The target is an mRNA interferase from Hyphomicrobiales.

Target sequence: MTTTTPAEKRFEPGEVYWVDLDPVVGSEQGGRRPVLILSDESLHRISGRILVCPITSNRQFWPTKVIIPPGCVVSGALLTDQARMLDRARARRYIGRLPDDLTVRVKHRIAAYMGIAPTLEPEAP

Starting minibinder sequence: GVVEKIKELLELAVENSPEIPNEESWKKQDKIGRKLVKLAKEAKEKGLKKEVIELVLKFIGKYGDNFFVAVLIYAIAKILNN

Predicted starting complex, target first:
């Protein structure tokens, strides 16, 4: 029996991982940073990719930043206009979870930019 | 057909992904997103899920770092898996 199974680690929306991002010359830091997982198995299973929102330590105001409240596993701001897909293997170190309501707020912010909010929200029980 | 229209919208999304978003760019993205969601639902109803997945995987390979395309692809994946 030669059935290939997906990677055993299941990423869940709301989890924060340490990843390496490609450097971006002349801009804010591109190297290593924490990222918030936004996606679920509907993407992960078909693609081996995760949709992530990068976190910066720079809390200086910008219209698309969402400030992470005090007391969370990481501090800083979520860069909601810089969401991107990464190979799941690049999520190297689990840091913890952000509150569910913050993750939902980030998804709402991102979805509002492009008219797809109902599609990105969790289905009602 | 529907799959070709989805491809054309994803190509348009690549072209309409400005480095610094503004009100006008968000309006264009909103229109693309709404049309794409409608077409993805239509493709699923017509039994074209596998064709759309193949298309999506090609775009992930080329444009997975593109903010707008990445979010649209996740939306498509959710629709197809629903």
């Amino acid at each position: 029996m030669t059935t290939t199974t997906p990677a055993e680690k299941r990423f869940e929306p709301g989890e924060v991982y340490w990843v390496d991002l490609d450097p971006v010359v002349g801009s804010e830091q591109g190297g290593r940073r924490p990222v918030l997982i936004l996606s679920d198995e509907s993407l992960h299973r078909i693609s081996g990719r995760i949709l992530v929102c990068p976190i910066t330590s720079n809390r200086q105001f910008w219209p698309t930043k969402v400030i992470i409240p005090p007391g969370c596993v990481v501090s800083g701001a979520l860069l909601t206009d810089q969401a991107r897909m990464l190979d799941r293997a690049r999520a190297r170190r689990y840091i913890g979870r952000l509150p569910d309501d913050l993750t939902v707020r980030v998804k709402h912010r991102i979805a509002a930019y492009m008219g797809i909010a109902p599609t990105l929200e969790p289905e009602a029980p | 057909g529907v799959v070709e229209k989805i491809k054309e919208l994803l190509e348009l999304a690549v072209e309409n992904s400005p480095e610094i978003p503004n009100e006008e760019s968000w309006k264009k993205q909103d229109k693309i997103g709404r049309k794409l969601v409608k077409l993805a639902k239509e493709a699923k109803e017509k039994g074209l899920k596998k064709e759309v997945i193949e298309l999506v995987l090609k775009f992930i390979g080329k444009y997975g770092d593109n903010f707008f395309v990445a979010v649209l692809i996740y939306a498509i994946a959710k629709i197809l898996n629903n």

All structures and binding outcomes described here are computational predictions, not measurements.

## Candidate 1: A75K

The substitution A75K is expected to weaken binding greatly. In the starting design, A75 on binder helix 4 rests against target T119; with lysine there, no reliable complex is predicted. A long, charged side chain probably fits poorly in the space that a methyl group occupies.

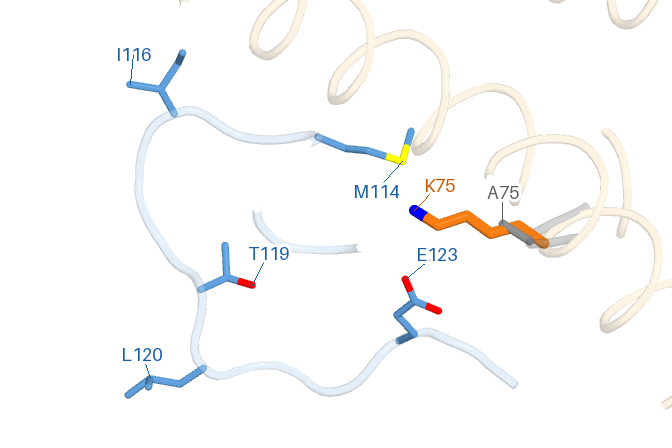
A75K near target M114, I116, T119 and L120, with the old side chain in gray, the new one in orange and target residues in blue. The close-ups each come from a single predicted structure, whose polar contacts are dashed; the text counts only contacts that most of the models share.

## Candidate 2: R34E

In silico, R34E should lower affinity sharply. R34 on binder helix 2 lies against target G115, whereas the glutamate variant has no well-defined binding mode. The substitution shortens the side chain and reverses its charge, but the contact with glycine does not by itself explain so large an effect.

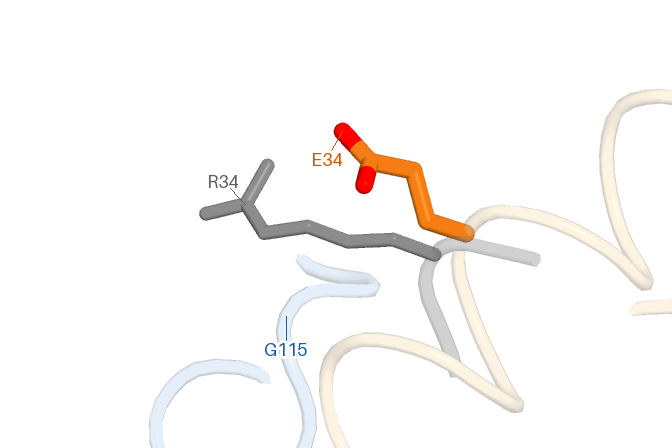
R34E beside target G115.

## Candidate 3: A70L

After A70L, predicted affinity is much lower. A70 on binder helix 4 sits against R84 and M85 of a target strand, and the leucine variant cannot be placed with confidence. The added bulk may hold the helix away from that strand.

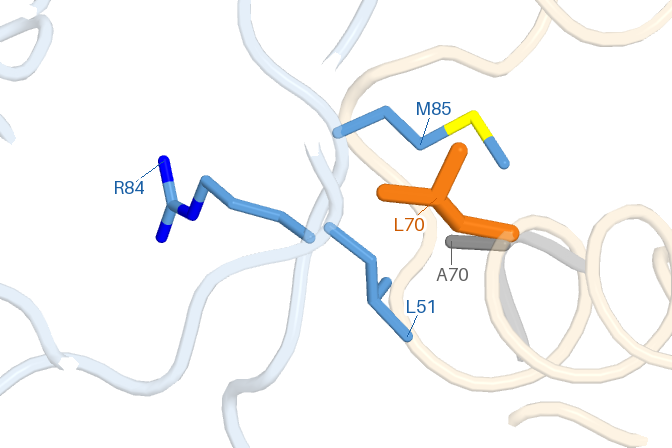
A70L laid onto the earlier design's pose, with target L51, R84 and M85.

## Candidate 4: K78G

K78G is predicted to weaken binding substantially. K78 on binder helix 4 forms a salt bridge with target D40 and touches T119 and L120. With glycine, the bound arrangement becomes uncertain, plausibly because both the charge pair and the packing are removed. Glycine also tends to destabilize helices.

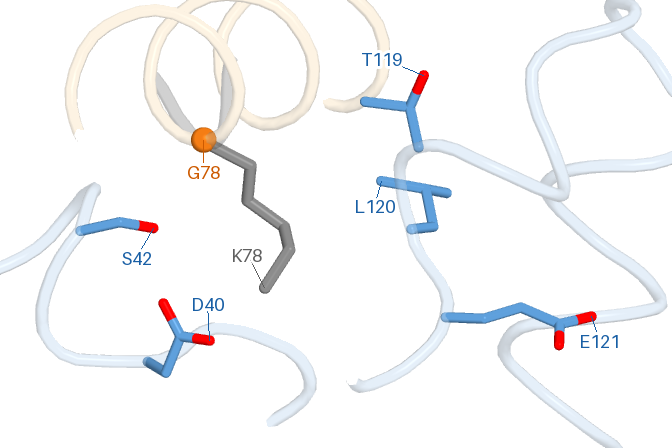
K78G laid onto the earlier design's pose, with target D40, T119 and L120.

## Candidate 5: I73Q

By computation, I73Q should reduce affinity markedly. I73 on binder helix 4 makes a hydrophobic contact with target M85, and no dependable pose emerges once it is replaced. The polar amide of glutamine is probably a poor partner for the methionine side chain.

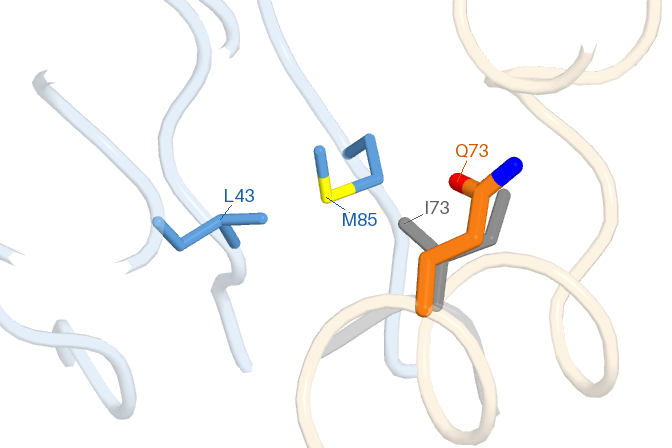
I73Q near target L43 and M85.

## Candidate 6: V71L

With V71L, modelled affinity is lower. V71 on binder helix 4 nestles against I110 and M114 of a target helix, while the placement of the leucine variant is unresolved. Both side chains are hydrophobic, which suggests that size and branching matter at this site.

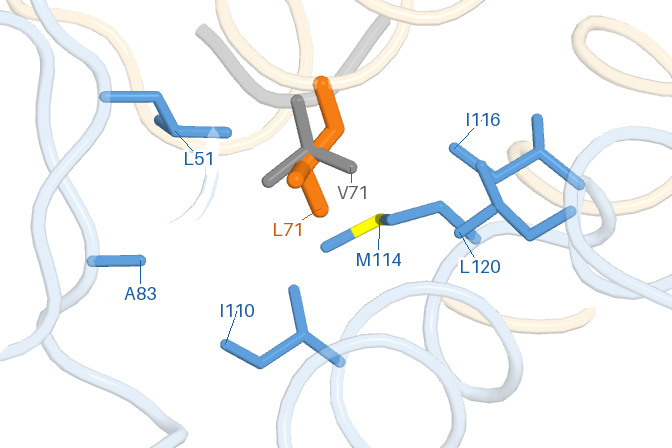
V71L among target L51, I110, M114 and I116.

## Candidate 7: A70E

The expectation is that A70E weakens binding severely. Like leucine, glutamate yields no trustworthy complex when it replaces the binder alanine facing target R84 and M85. The chance of a charge pair with R84 does not appear to compensate, and the two variants together suggest that room is limited. The starting sequence remains the best design so far.

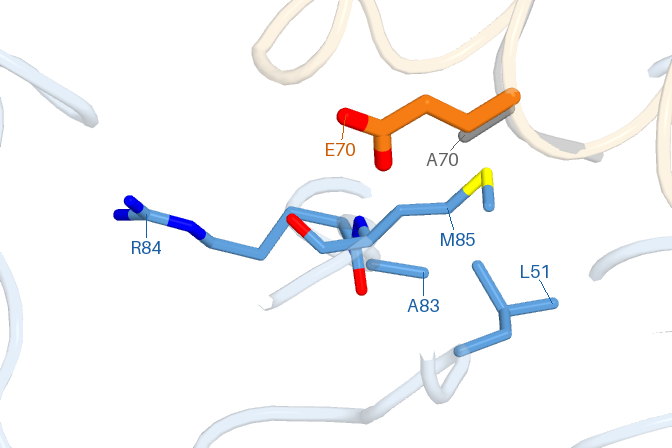
A70E near target L51, A83, R84 and M85.

## Candidate 8: D30K

In silico, D30K should raise affinity considerably. D30 on binder helix 2 touches target M114 and hydrogen-bonds to the backbone of G115. Lysine gives up that bond but lies along Y113, M114 and G115. Its long aliphatic stem may cover this patch better, and its positive charge may suit the C-terminal end of the target helix. D30K is carried forward.

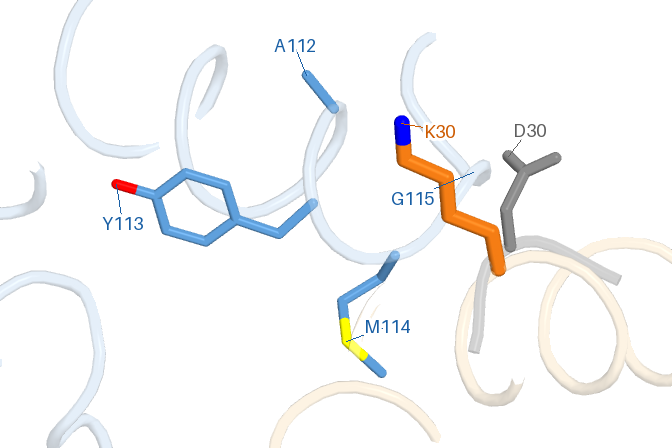
D30K beside target A112, Y113, M114 and G115.

## Candidate 9: E19D and I79A

After E19D and I79A, predicted affinity is lower than for the D30K design. Binder loop position 19 makes no persistent target contact with either residue. On helix 4, alanine loses the contact that I79 makes with target T119, and binder A75 also parts from T119. Lost packing is the likelier cause, although the two substitutions are not tested separately. Neither is kept.

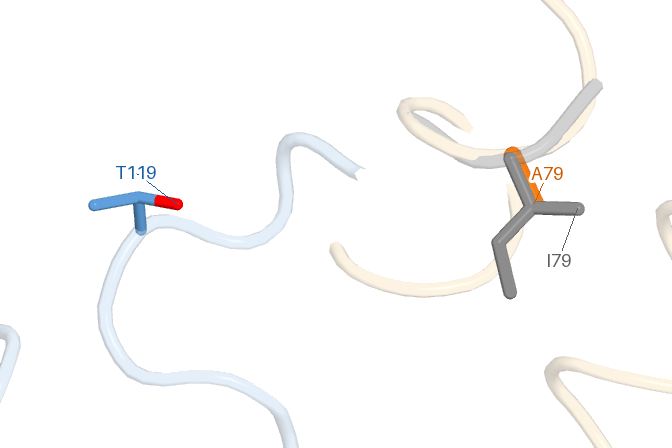
I79A beside target T119.

## Candidate 10: L57P

L57P is expected to leave binding about unchanged. L57 on binder helix 3 touches target S47, whereas proline has no consistent partner on the target. That contact may therefore contribute little, although such tolerance is unusual for proline within a helix. The best design so far keeps L57.

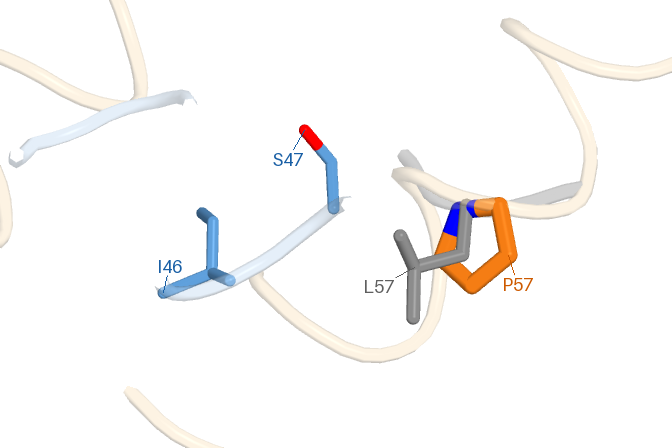
L57P near target I46 and S47.

## Candidate 11: K30V

According to the calculations, K30V should lower affinity. Valine at this position on binder helix 2 still meets target M114 and G115 but no longer reaches Y113. Aspartate also lacks that contact, so lysine's advantage over both may come from its length, its positive charge or the two together. K30 stays.

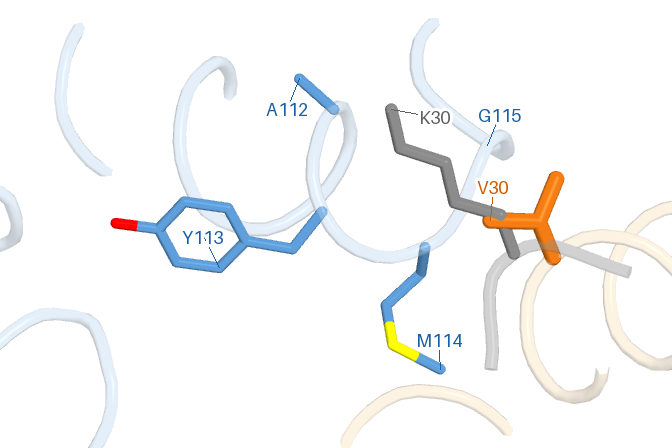
K30V beside target Y113, M114 and G115.

## Candidate 12: F67I

Following F67I, computed affinity is lower. In the best design so far, F67 on binder helix 4 spans target D81, Q82, A83 and I110; isoleucine retains only D81 and A83. The broad aromatic ring seems to bridge the target loop and helix in a way that the smaller, branched side chain cannot.

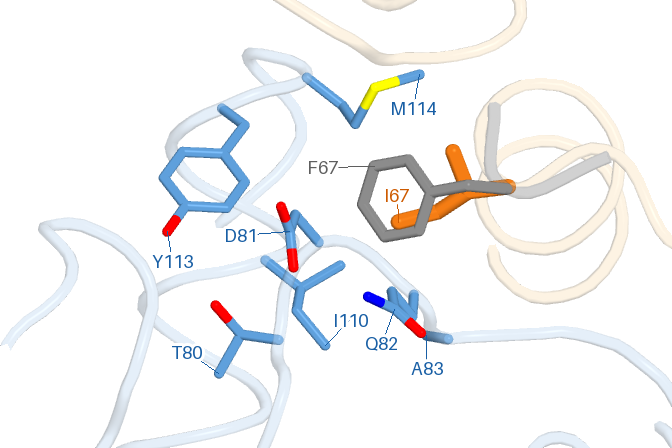
F67I among target D81, Q82, A83 and I110.

## Candidate 13: I79V

I79V is predicted to leave binding essentially as it is. Valine is one carbon smaller, and the contact between this position on binder helix 4 and target T119 becomes marginal. A branched hydrophobic residue may be adequate here even with less reach. I79 is retained.

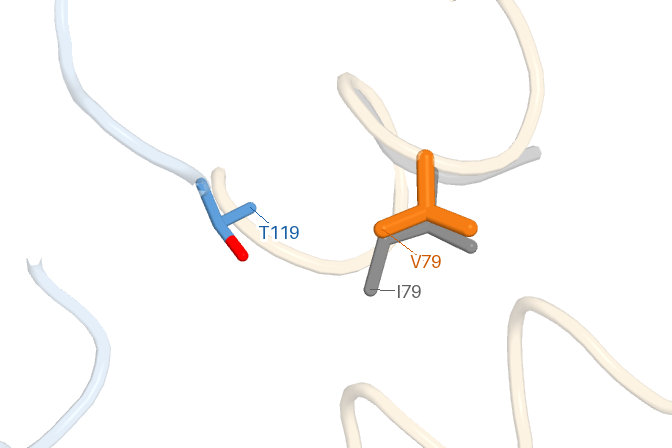
I79V beside target T119.

## Candidate 14: D65L

In silico, D65L should lower affinity steeply. In the best design so far, D65 in the binder loop before helix 4 forms a salt bridge with target R84. Leucine cannot make this pair and only grazes target R49 and M85, which probably offers little in return for the lost electrostatic attraction.

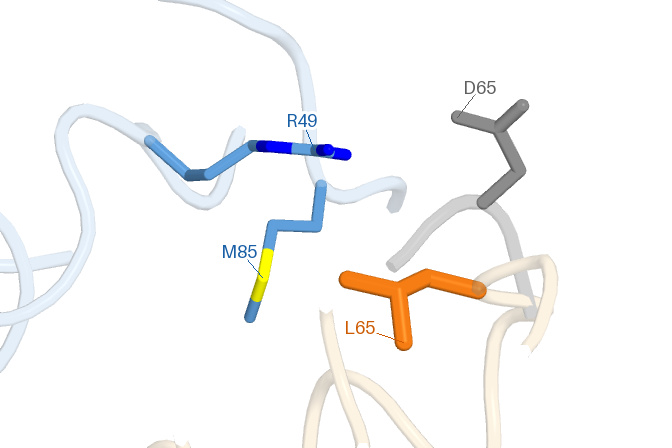
D65L with target R49 and M85, the old binder laid onto the new pose.

## Candidate 15: A77I

After A77I, predicted affinity is higher. A77 on binder helix 4 touches target L43, whereas isoleucine reaches S42 and I46 on the same target helix. Binder Y74 loses its packing against target D40 but still hydrogen-bonds to it. The larger hydrophobic side chain probably covers the target helix more fully. A77I joins D30K in the best design so far.

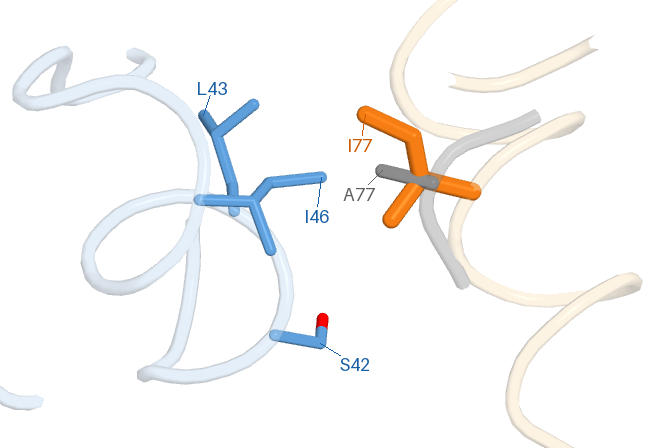
A77I against target S42, L43 and I46.

## Candidate 16: F67K and Y74M

Together, F67K and Y74M are expected to weaken binding greatly. On binder helix 4, F67 contacts target D81, Q82, A83, I110 and M114, while Y74 lies against S39, L43, L51 and L120 and hydrogen-bonds to the side chain and backbone of D40. Without the two rings, no convincing complex is predicted. Lysine brings charge to a partly hydrophobic site and methionine lacks the tyrosine hydroxyl; either or both may be responsible. Neither is kept.

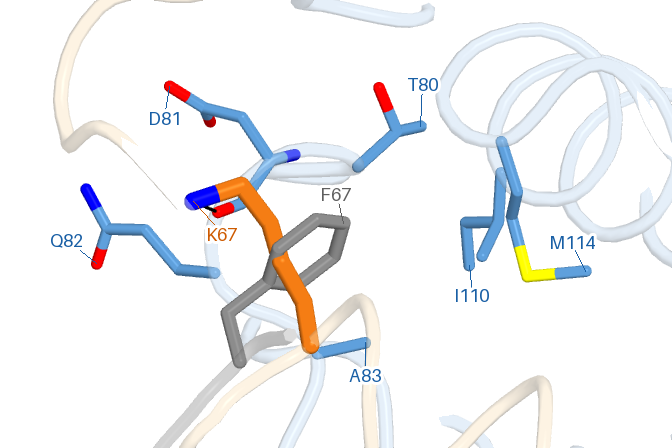
F67K among target D81, Q82, A83, I110 and M114.

## Candidate 17: G61D and L72K

By computation, G61D with L72K should raise affinity. G61 on binder helix 3 only brushes target R49, but aspartate forms a salt bridge with it. On helix 4, the packing of L72 against target M114 gives way to glancing contacts of lysine with M114 and I116. Elsewhere, binder R34 gains a hydrogen bond from its backbone to that of target G115, and binder F67 loses touch with target Q82. The new salt bridge is a plausible contributor, but the effect belongs to the pair, and both are carried forward.

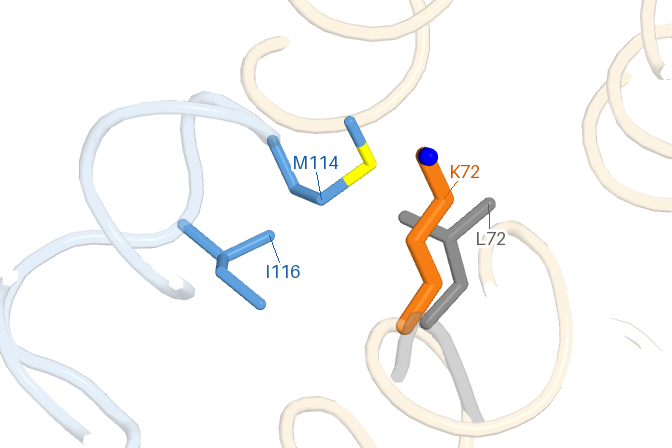
L72K near target M114 and I116.

## Candidate 18: D61N and F68L

With D61N and F68L, modelled affinity is lower. Neutral asparagine on binder helix 3 replaces the salt bridge to target R49 with a hydrogen bond, while leucine on helix 4 preserves the contact of F68 with target M114. Binder K30 and F67 gain contacts with target G115 and T80, respectively. The lost charge pair may account for the decline, but the smaller side chain at position 68 could also contribute. Neither substitution is adopted.

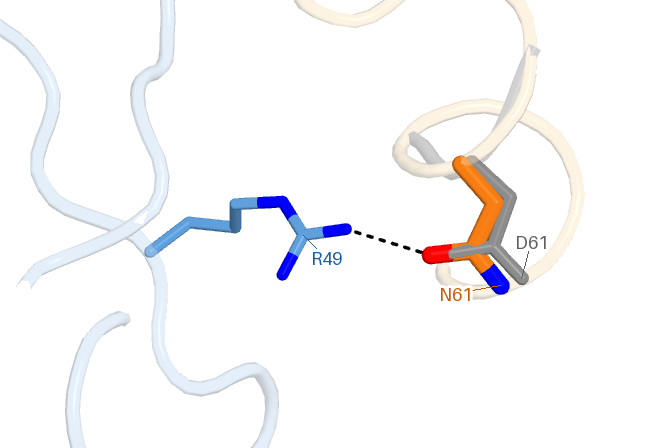
D61N beside target R49.

## Final design and preferences of the target

The best design overall is candidate 17, which carries D30K, G61D, L72K and A77I. Its complex is predicted with confidence, and it is expected to bind far better than the starting design.

Final sequence: GVVEKIKELLELAVENSPEIPNEESWKKQKKIGRKLVKLAKEAKEKGLKKEVIELVLKFIDKYGDNFFVAVKIYAIIKILNN

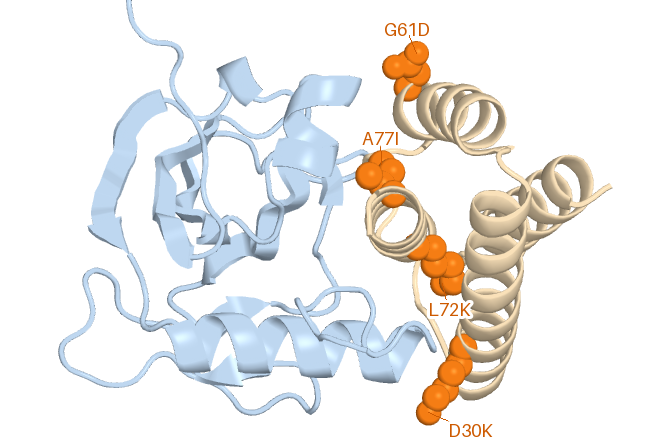
The final complex, with the target in pale blue, the binder in pale orange and side chains that differ from the start as orange spheres.

The predictions favor an interface built on binder helix 4, with aromatic residues at two positions: F67 between target D81, A83, I110 and M114, and Y74 against L43, L51 and L120, where it also hydrogen-bonds to D40. Hydrophobic side chains of suitable size surround them. Alanine is preferred to the larger residues tried at positions 70 and 75, valine suits position 71 against target I110 and M114, and isoleucine suits position 73 against M85 and position 77 against S42 and I46. Position 79 accepts isoleucine or valine near target T119.

Around this core, the predictions favor lysine at binder position 78, opposite target D40, and aspartate at 61, opposite R49, although the latter is introduced only together with K72. Aspartate is also preferred at 65, even though its salt bridge to target R84 is not among the final contacts. On helix 2, the long basic residues K30 and R34 suit the region of target M114 and G115. The changes to avoid are added bulk at 70, 71 or 75, a polar residue at 73, loss of the ring at 67, acidic residues at 30 or 34, and removal of the charged side chains at 65 or 78.